Target, a PRD domain protein (TIGR03582 family) from Dielma fastidiosa: MKLKYLDTILNNSDVSAEVSEEIVRCMKQVDEKLKQLKIEFSDENAEMVFTNHLVALTKRILSKEFIPDLDDSLMEGVSLQAMQLSEELVKDLFESHGCEVNKSELFLVATHIQLYLENRKDGKNNE

Starting antibody Fv: VH: QVQLVQSGAEVKKPGSSVKVSCKASGGSLRYSIVSWVRQAPGQGLEWMGWILLIFGKANYAQKFQGRVIITADESSNTAYMELNSLKSEDTAVYYCAKIDLEKLFISDGGRGLALDIWGQGTMVTVSS VL: DIVLTQTPLSLPVSLGDQASISCRSSQSILHSNGNSYLHWYLQKPGQSPKLLIYKASNRDSGVPDRFSGSGSGTDFTLKISRVEAEDLGVYFCSQTSGSVSVTFGAGTKLELK

Folding the sequences together gives this model.
């Protein structure tokens, strides 16, 4: 993740210092899981979009105000592997804040993971 | 700022097909859902279907299932709608409109999947 | 499955009048998160539709404050506190119900007497 840009992202947000500190802790935990899962982004713009998204997701988890439910037909556009990796990446983020894992939020995370997997030269079957 | 520019007006005979293009400028359609909506003269808006460009996945309104094909080409930043077996009742203005999933990434509320950017429309006239 | 019924279908007004347009859903579109995914568009003559109100009551960017939306579940209202010439055209309600599939009402034509 673009952890070096968290201060910039959060300074442009209308959140309290307490909420800001919690978001920083959460993003460091997600970054550790990215390293464990060996997920890397080769495109800096894609990594920045992902980082902004995960900050916004954490804000929604803290406020318990999630995106609208998305159609199942839309969510079928993402591979099972991308959905499973998305869940591994953010499951603890939901559960440590008293939330059930939200399927539509997982789908949005999985769009980044799917694009990462498709952009890899080795493809996803080589792990 | 993203703009949607559609192909020009077409005059078609009954039984033929039409393919309308919808090209984005000022931004990528990569994370966009493009919907197609038509409006017969003096009538209301009728949703036809959508496509999520990055995955090429399309879904259709039941009325148009089997006659409409919605496609996209991410490399040209363009969505397409093809309507087959044209009838005089298909005479209408055809609009593309889009939703950005990226606004759901960042925004606390989004616009609830409202269609916030529309193309200029393409008049298709089906006449004998 | 969801049908949106707009009333009236035609609304003749004088400039400066208050106007009120109703949209009724055949089923509740209240989401479990408390939102109703009901939107309003204005289509001016010869133009594409433009978003006015999203999620029942939120004005889109640049929409004048004389426009207001209200309602939840099944019954929704768009009000114009003082009609101006630029407000003339056809108003459509639409619902997404948290989905990318879209339903439109039949439209209400706001026109001069």
């Amino acid at each position: 993740m673009k952890l070096k840009y968290l201060d910039t992202i959060l300074n442009n947000s209308d959140v309290s210092a307490e909420v800001s500190e919690e978001i920083v802790r959460c993003m460091k935990q997600v970054d550790e899981k990215l390293k464990q899962l060996k997920i890397e982004f080769s495109d800096e713009n894609a990594e920045m979009v992902f980082t902004n998204h995960l900050v916004a997701l954490t804000k929604r988890i803290l406020s318990k105000e999630f995106i609208p439910d998305l159609d199942d037909s839309l969510m079928e556009g993402v591979s099972l592997q991308a959905m499973q990796l998305s869940e591994e990446l953010v499951k603890d983020l939901f559960e440590s804040h008293g939330c059930e894992v939200n399927k539509s939020e997982l789908f949005l995370v999985a769009t980044h993971i799917q694009l990462y997997l498709e952009n890899r030269k080795d493809g996803k079957n080589n792990e | 700022q993203v703009q949607l520019v559609q192909s020009g007006a077409e005059v078609k005979k009954p039984g033929s097909s039409v393919k309308v293009s919808c090209k984005a400028s000022g931004g990528s359609l990569r994370y966009s859902i493009v919907s197609w909506v038509r409006q017969a003269p003096g009538q209301g808006l009728e949703w036809m279907g959508w496509i999520l460009l990055i995955f090429g996945k399309a879904n259709y309104a039941q009325k148009f299932q089997g006659r409409v094909i919605i496609t996209a080409d991410e490399s040209s930043n363009t969505a397409y709608m093809e309507l087959n077996s044209l009838k005089s009742e298909d005479t209408a203005v055809y609009y593309c409109a889009k939703i950005d999933l990226e606004k759901l990434f960042i925004s606390d509320g989004g616009r609830g999947l409202a269609l916030d950017i529309w193309g200029q429309g393409t008049m298709v006239t089906v006449s004998s | 499955d969801i049908v949106l019924t707009q009333t009236p279908l035609s609304l003749p007004v004088s400039l400066g009048d208050q106007a009120s347009i109703s949209c009724r859903s055949s089923q509740s579109i209240l989401h479990s998160n408390g939102n109703s995914y009901l939107h309003w568009y204005l289509q001016k003559p010869g133009q594409s539709p433009k978003l006015l109100i999203y999620k029942a009551s939120n004005r889109d960017s640049g929409v004048p404050d004389r426009f207001s939306g209200s309602g939840s579940g099944t019954d929704f209202t768009l009000k114009i506190s003082r009609v101006e010439a630029e407000d003339l055209g056809v108003y459509f309600c639409s619902q997404t119900s948290g989905s990318v599939s879209v339903t439109f009402g039949a439209g209400t034509k706001l026109e001069l007497k």

The site combines a helical surface, including H53, R60, L108, H112 and L115, with a stretch running from the loop at P68, D69 and D71 to L74. Antibody residues are marked HC (heavy chain) or LC (light chain) and numbered sequentially along each chain; unmarked residues belong to the target.

All structures and outcomes here come from computer modelling, not from experiment. Each variant is built on the best design so far and compared with it.

## Variant 1

HC I33, in CDR-H1, packs against L74. What does HC I33→F do?

Prediction: The substitution is harmful and is dropped. The ring still meets L74, and contacts appear elsewhere with S73, L108 and F66, so the contacts do not explain the result. Phenylalanine may be too bulky here.

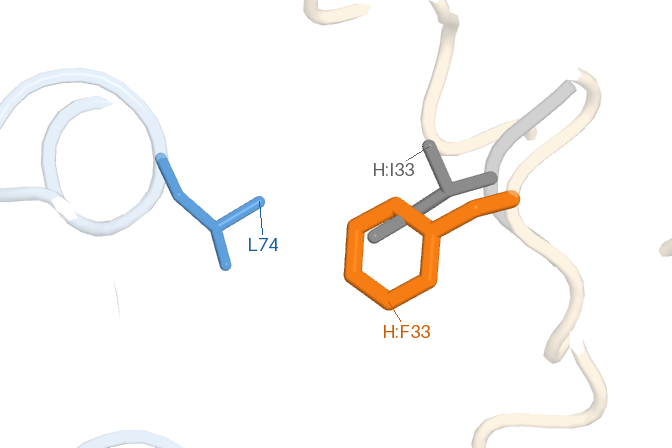
HC I33→F beside L74, with the old side chain gray, the new one orange and target residues blue. Only one of the repeated predictions is pictured each time, with dashes for its possible hydrogen bonds; some don't hold up in repeat predictions, and the text doesn't count them.

## Variant 2

HC L52 in CDR-H2 grazes L74 and F107, while LC Y37 in CDR-L1 rests on P68. How does HC L52→F / LC Y37→F fare?

Prediction: The pair is tolerated but not kept. HC F52 packs more fully against L74 and F107, without overall gain. LC F37 stays on P68, suggesting that this contact relies on the ring more than the hydroxyl.

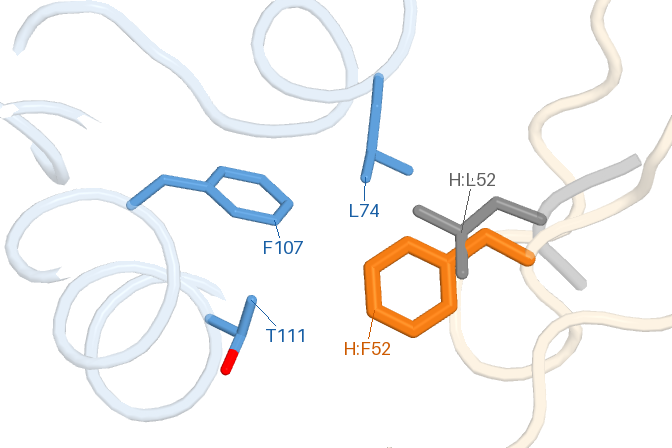
HC L52→F with target L74, F107 and T111.

## Variant 3

HC S107 in CDR-H3 brushes R60, and LC G98 in CDR-L3 brushes D69 and D71. What follows from HC S107→R / LC G98→L?

Prediction: Predicted affinity is about unchanged, and neither substitution is retained. HC R107 only skims R60, and LC L98 only D71. Both probably have room at the interface's edge.

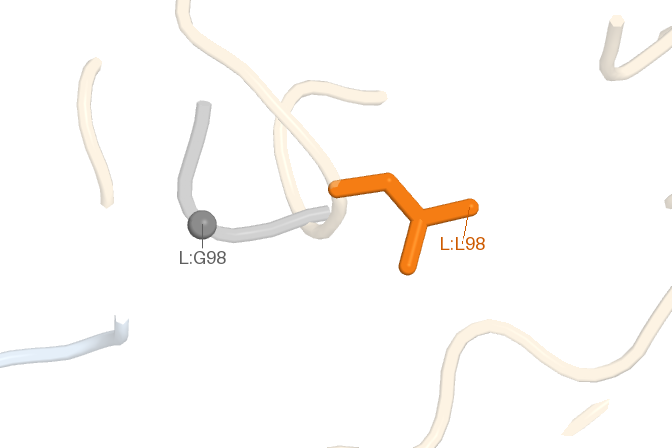
LC G98→L, with the old binder overlaid on the new pose and no target residue near enough to draw.

## Variant 4

HC I33 lies against L74. What is the effect of HC I33→V?

Prediction: It is harmless but brings no gain, so isoleucine stays. Valine hardly reaches L74, while HC L101 now packs there and may compensate. This position appears to accept a smaller aliphatic group more readily than a ring.

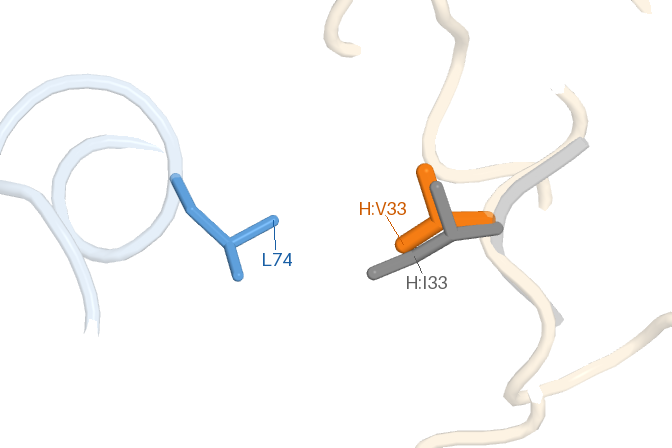
HC I33→V with target L74.

## Variant 5

LC H31 in CDR-L1 packs on D69 and hydrogen-bonds to its side chain and backbone. LC S99 in CDR-L3 hydrogen-bonds to D71. What happens with LC H31→F / LC S99→G?

Prediction: The pair is predicted to improve binding, and both substitutions are carried forward. LC F31 packs on D69 without hydrogen bonding, and LC G99 lightly touches D69, L70 and D71. LC S101 now bonds to D71, and HC L113 gains packing on P68. The loops may settle together more comfortably, though neither substitution can be credited alone.

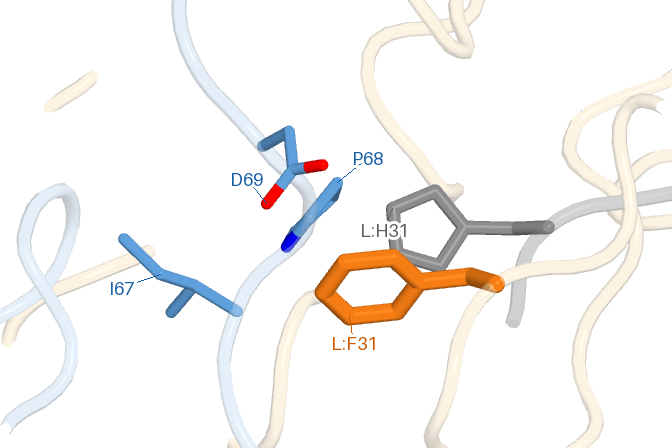
LC H31→F with target I67, P68 and D69.

## Variant 6

LC S101, in CDR-L3, hydrogen-bonds to D71. How does LC S101→Q compare?

Prediction: Predicted affinity decreases, so serine stays. Glutamine still bonds to D71, and HC F55 gains E118, but the HC K57 salt bridge to E76 and HC L113 packing on P68 are lost. Accommodating the longer, neutral side chain may shift the binder.

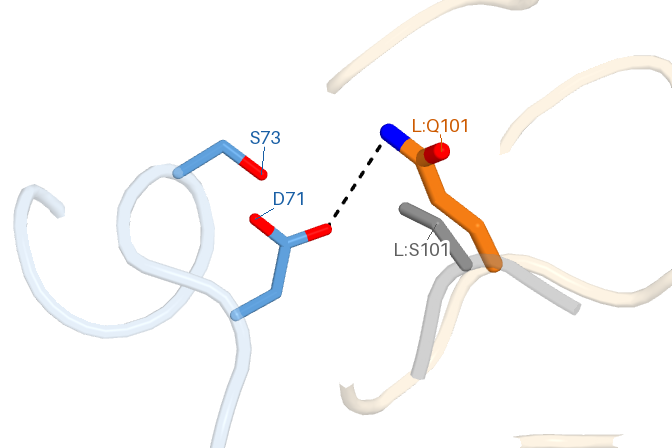
LC S101→Q with target D71 and S73.

## Variant 7

HC N59, in CDR-H2, packs against S73. What comes of HC N59→S?

Prediction: The change is damaging and is discarded. Serine scarcely touches S73, and LC V100 loses its packing on L74. Asparagine's extra reach probably helps keep this part of the interface closed.

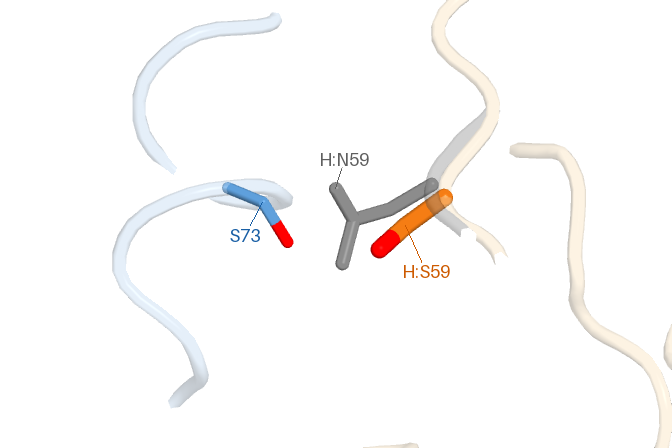
HC N59→S with target S73.

## Variant 8

HC L101, in CDR-H3, lightly touches F107 and L108. What does HC L101→Q do?

Prediction: Predicted affinity decreases sharply, and leucine is retained. The variant has no reliable modelled pose, so its contacts cannot be read. A polar amide may suit these hydrophobic neighbours poorly, or leucine may support the loop's shape.

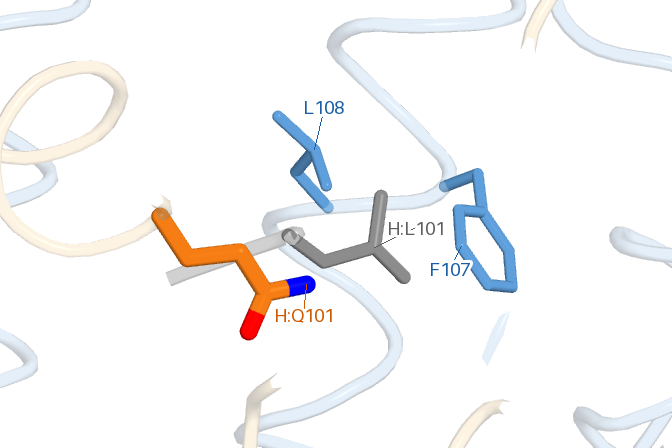
HC L101→Q with target F107 and L108.

## Variant 9

LC S101 makes its hydrogen bond to D71. What is the effect of LC S101→P?

Prediction: It is very harmful and is not kept. Proline makes no consistent target contact. HC L52, HC K57 and HC L113 lose their contacts with L74, E76 and P68 respectively, although HC R30 gains a salt bridge to D43. Proline cannot donate a hydrogen bond and may also distort CDR-L3.

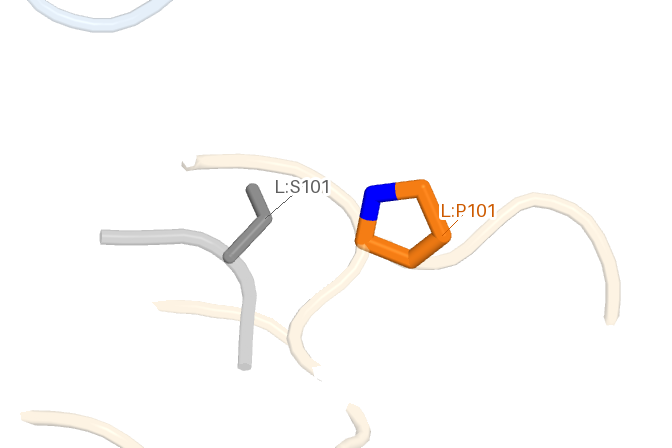
LC S101→P, with the old binder overlaid on the new pose and no target residue near enough to draw.

## Variant 10

HC F105 in CDR-H3 packs against V49, H53, L108 and H112, and its backbone bonds to R60. LC S101 bonds to D71. How does HC F105→Y / LC S101→R fare?

Prediction: The pair is tolerated, without advantage, and is set aside. HC Y105 keeps those contacts and adds a hydrogen bond to T111. LC R101 packs on D71 and forms a salt bridge with it. Its charge may offset a cost of length that glutamine could not, but the paired change leaves this uncertain.

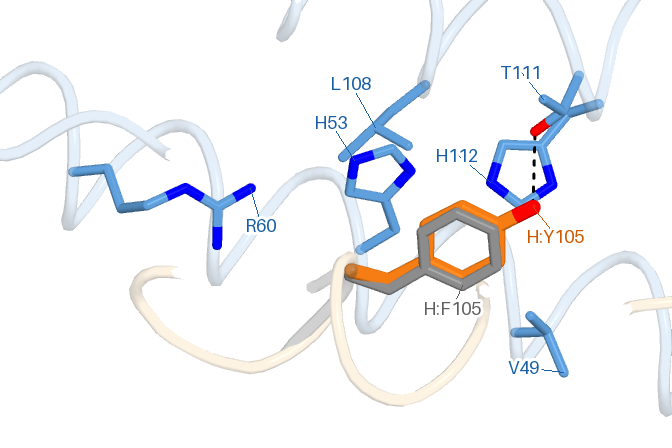
HC F105→Y with target V49, H53, R60, L108, T111 and H112.

## Variant 11

HC Y31 in CDR-H1 packs on L115. LC V100 in CDR-L3 packs on L74 and bonds to D71 through its backbone. What follows from HC Y31→H / LC V100→M?

Prediction: The pair is predicted to impair binding severely and is dropped. HC H31 only grazes T111 and L115, and LC M100 only D71 and L74. HC F55 gains F107, but LC F31 loses its packing on D69 and LC S101 its bond to D71. The light chain's hold seems to loosen, though either substitution could be responsible.

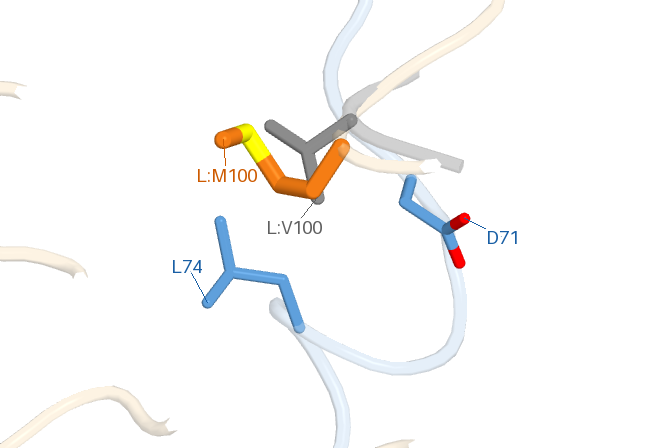
LC V100→M with target D71 and L74.

## Variant 12

LC G98 makes only glancing contact with D71. What happens with LC G98→S?

Prediction: The substitution is helpful and is carried forward. Serine only brushes D69 and D71, while HC F55 gains packing on E118. That gain also appeared in variant 6, so the contacts offer little explanation. Serine may steady CDR-L3.

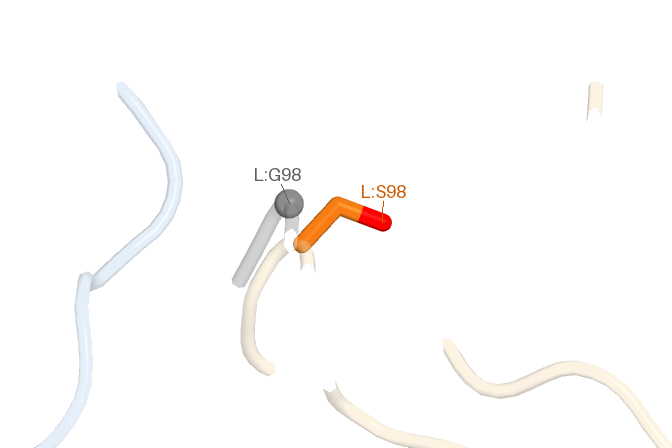
LC G98→S, with no target residue near enough to draw.

## Variant 13

HC F55 in CDR-H2 packs against G77, V78, T111, Q114, L115 and E118. LC N33 in CDR-L1 skims F66. How does HC F55→W / LC N33→D compare?

Prediction: The pair is highly damaging and is discarded. HC W55 gains F107 but loses L115 and E118, and LC D33 skims P68. HC L104, HC I106 and LC V100 also lose contacts with L108, N52 and D71 respectively. Tryptophan may displace the binder, or the new negative charge may be unwelcome near the acidic loop.

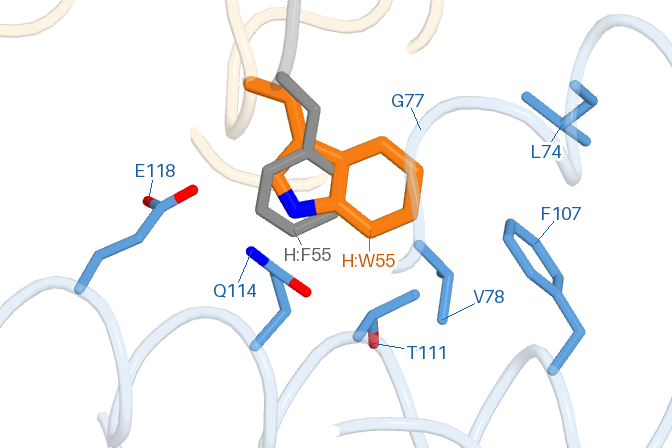
HC F55→W with target L74, G77, V78, F107, T111, Q114 and E118.

## Variant 14

LC G99 lightly touches D69, L70 and D71. What comes of LC G99→P?

Prediction: Predicted affinity decreases greatly, so glycine stays. Proline packs on L70 and L74, and HC Y31 bonds to H112. However, HC W50 loses S73, and HC F55 trades L115 and E118 for F107. The rigid ring probably reshapes CDR-L3 and shifts the whole interface.

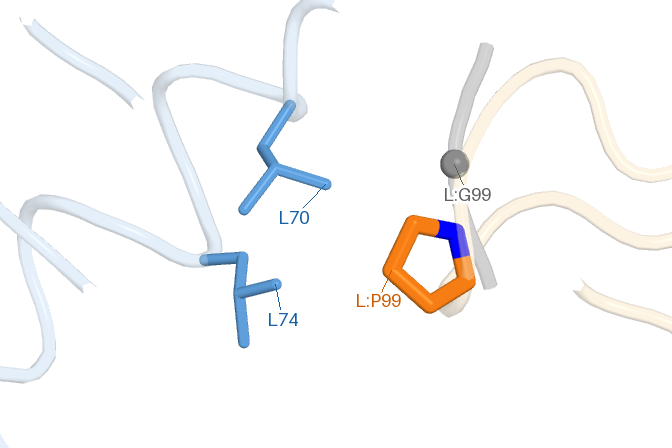
LC G99→P with target L70 and L74, the old binder overlaid on the new pose.

## Variant 15

HC F105 packs against V49, H53, L108 and H112, with a backbone bond to R60, which HC S107 brushes. What does HC F105→M / HC S107→G do?

Prediction: The pair is advantageous, and both substitutions are kept. HC M105 retains those contacts except V49, and HC G107 still brushes R60. No added contact explains the gain. Flexible methionine may fit better, or glycine may ease the loop's turn.

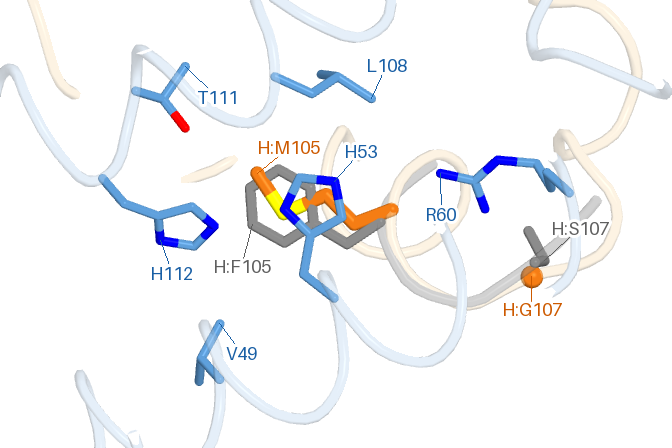
HC F105→M / HC S107→G with target V49, H53, R60, L108, T111 and H112.

## Variant 16

HC L101 now packs on L108, and LC F31 on D69. How does HC L101→S / LC F31→Y fare?

Prediction: The pair is very harmful and is dropped. No dependable pose emerges. As in variant 8, a polar residue replaces HC L101, making that the likelier cause, although LC Y31 is not tested alone.

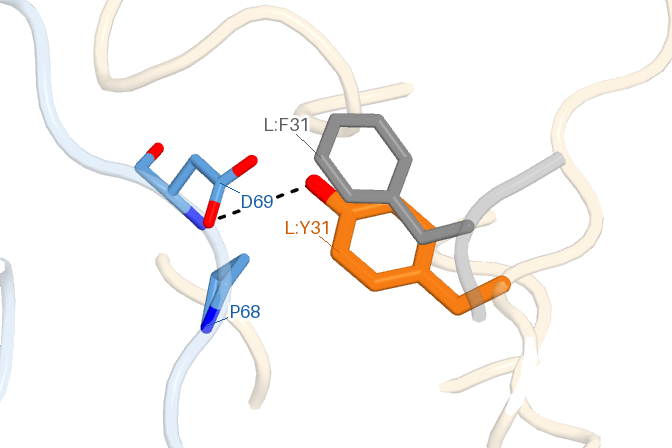
LC F31→Y with target P68 and D69.

## What the target wants

The best design overall is variant 15: VH: QVQLVQSGAEVKKPGSSVKVSCKASGGSLRYSIVSWVRQAPGQGLEWMGWILLIFGKANYAQKFQGRVIITADESSNTAYMELNSLKSEDTAVYYCAKIDLEKLMIGDGGRGLALDIWGQGTMVTVSS VL: DIVLTQTPLSLPVSLGDQASISCRSSQSILFSNGNSYLHWYLQKPGQSPKLLIYKASNRDSGVPDRFSGSGSGTDFTLKISRVEAEDLGVYFCSQTSSGVSVTFGAGTKLELK

It carries HC F105→M / HC S107→G / LC H31→F / LC G98→S / LC S99→G. Its modelled interface is confident, and it is predicted to bind far better than the starting Fv.

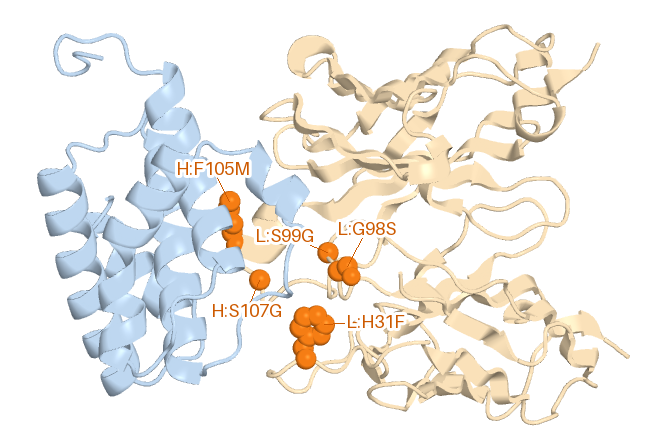
The final complex, with the target pale blue, the binder pale orange and side chains that differ from the start as orange spheres.

On the helices, the predictions favor hydrophobic side chains: leucine at HC 101 against L108, phenylalanine at HC 55 across V78, T111, Q114, L115 and E118, and methionine at HC 105 against H53, L108 and H112, accompanied by glycine at HC 107. The CDR-H3 backbone bonds to R60.

Around L74, they favor a modest aliphatic residue at HC 33 alongside HC W50, HC L52 and LC V100, with HC N59 reaching S73 and HC K57 pairing with E76. On the acidic loop, they favor LC Y37 and LC F31 against P68 and D69, serine and glycine at LC 98 and LC 99, and hydrogen bonds to D71 from LC S101 and the LC V100 backbone.

The predictions argue against polar residues at HC 101, phenylalanine at HC 33, serine at HC 59, glutamine at LC 101, and proline at LC 99 or LC 101. HC Y31→H / LC V100→M and HC F55→W / LC N33→D are disfavored as pairs.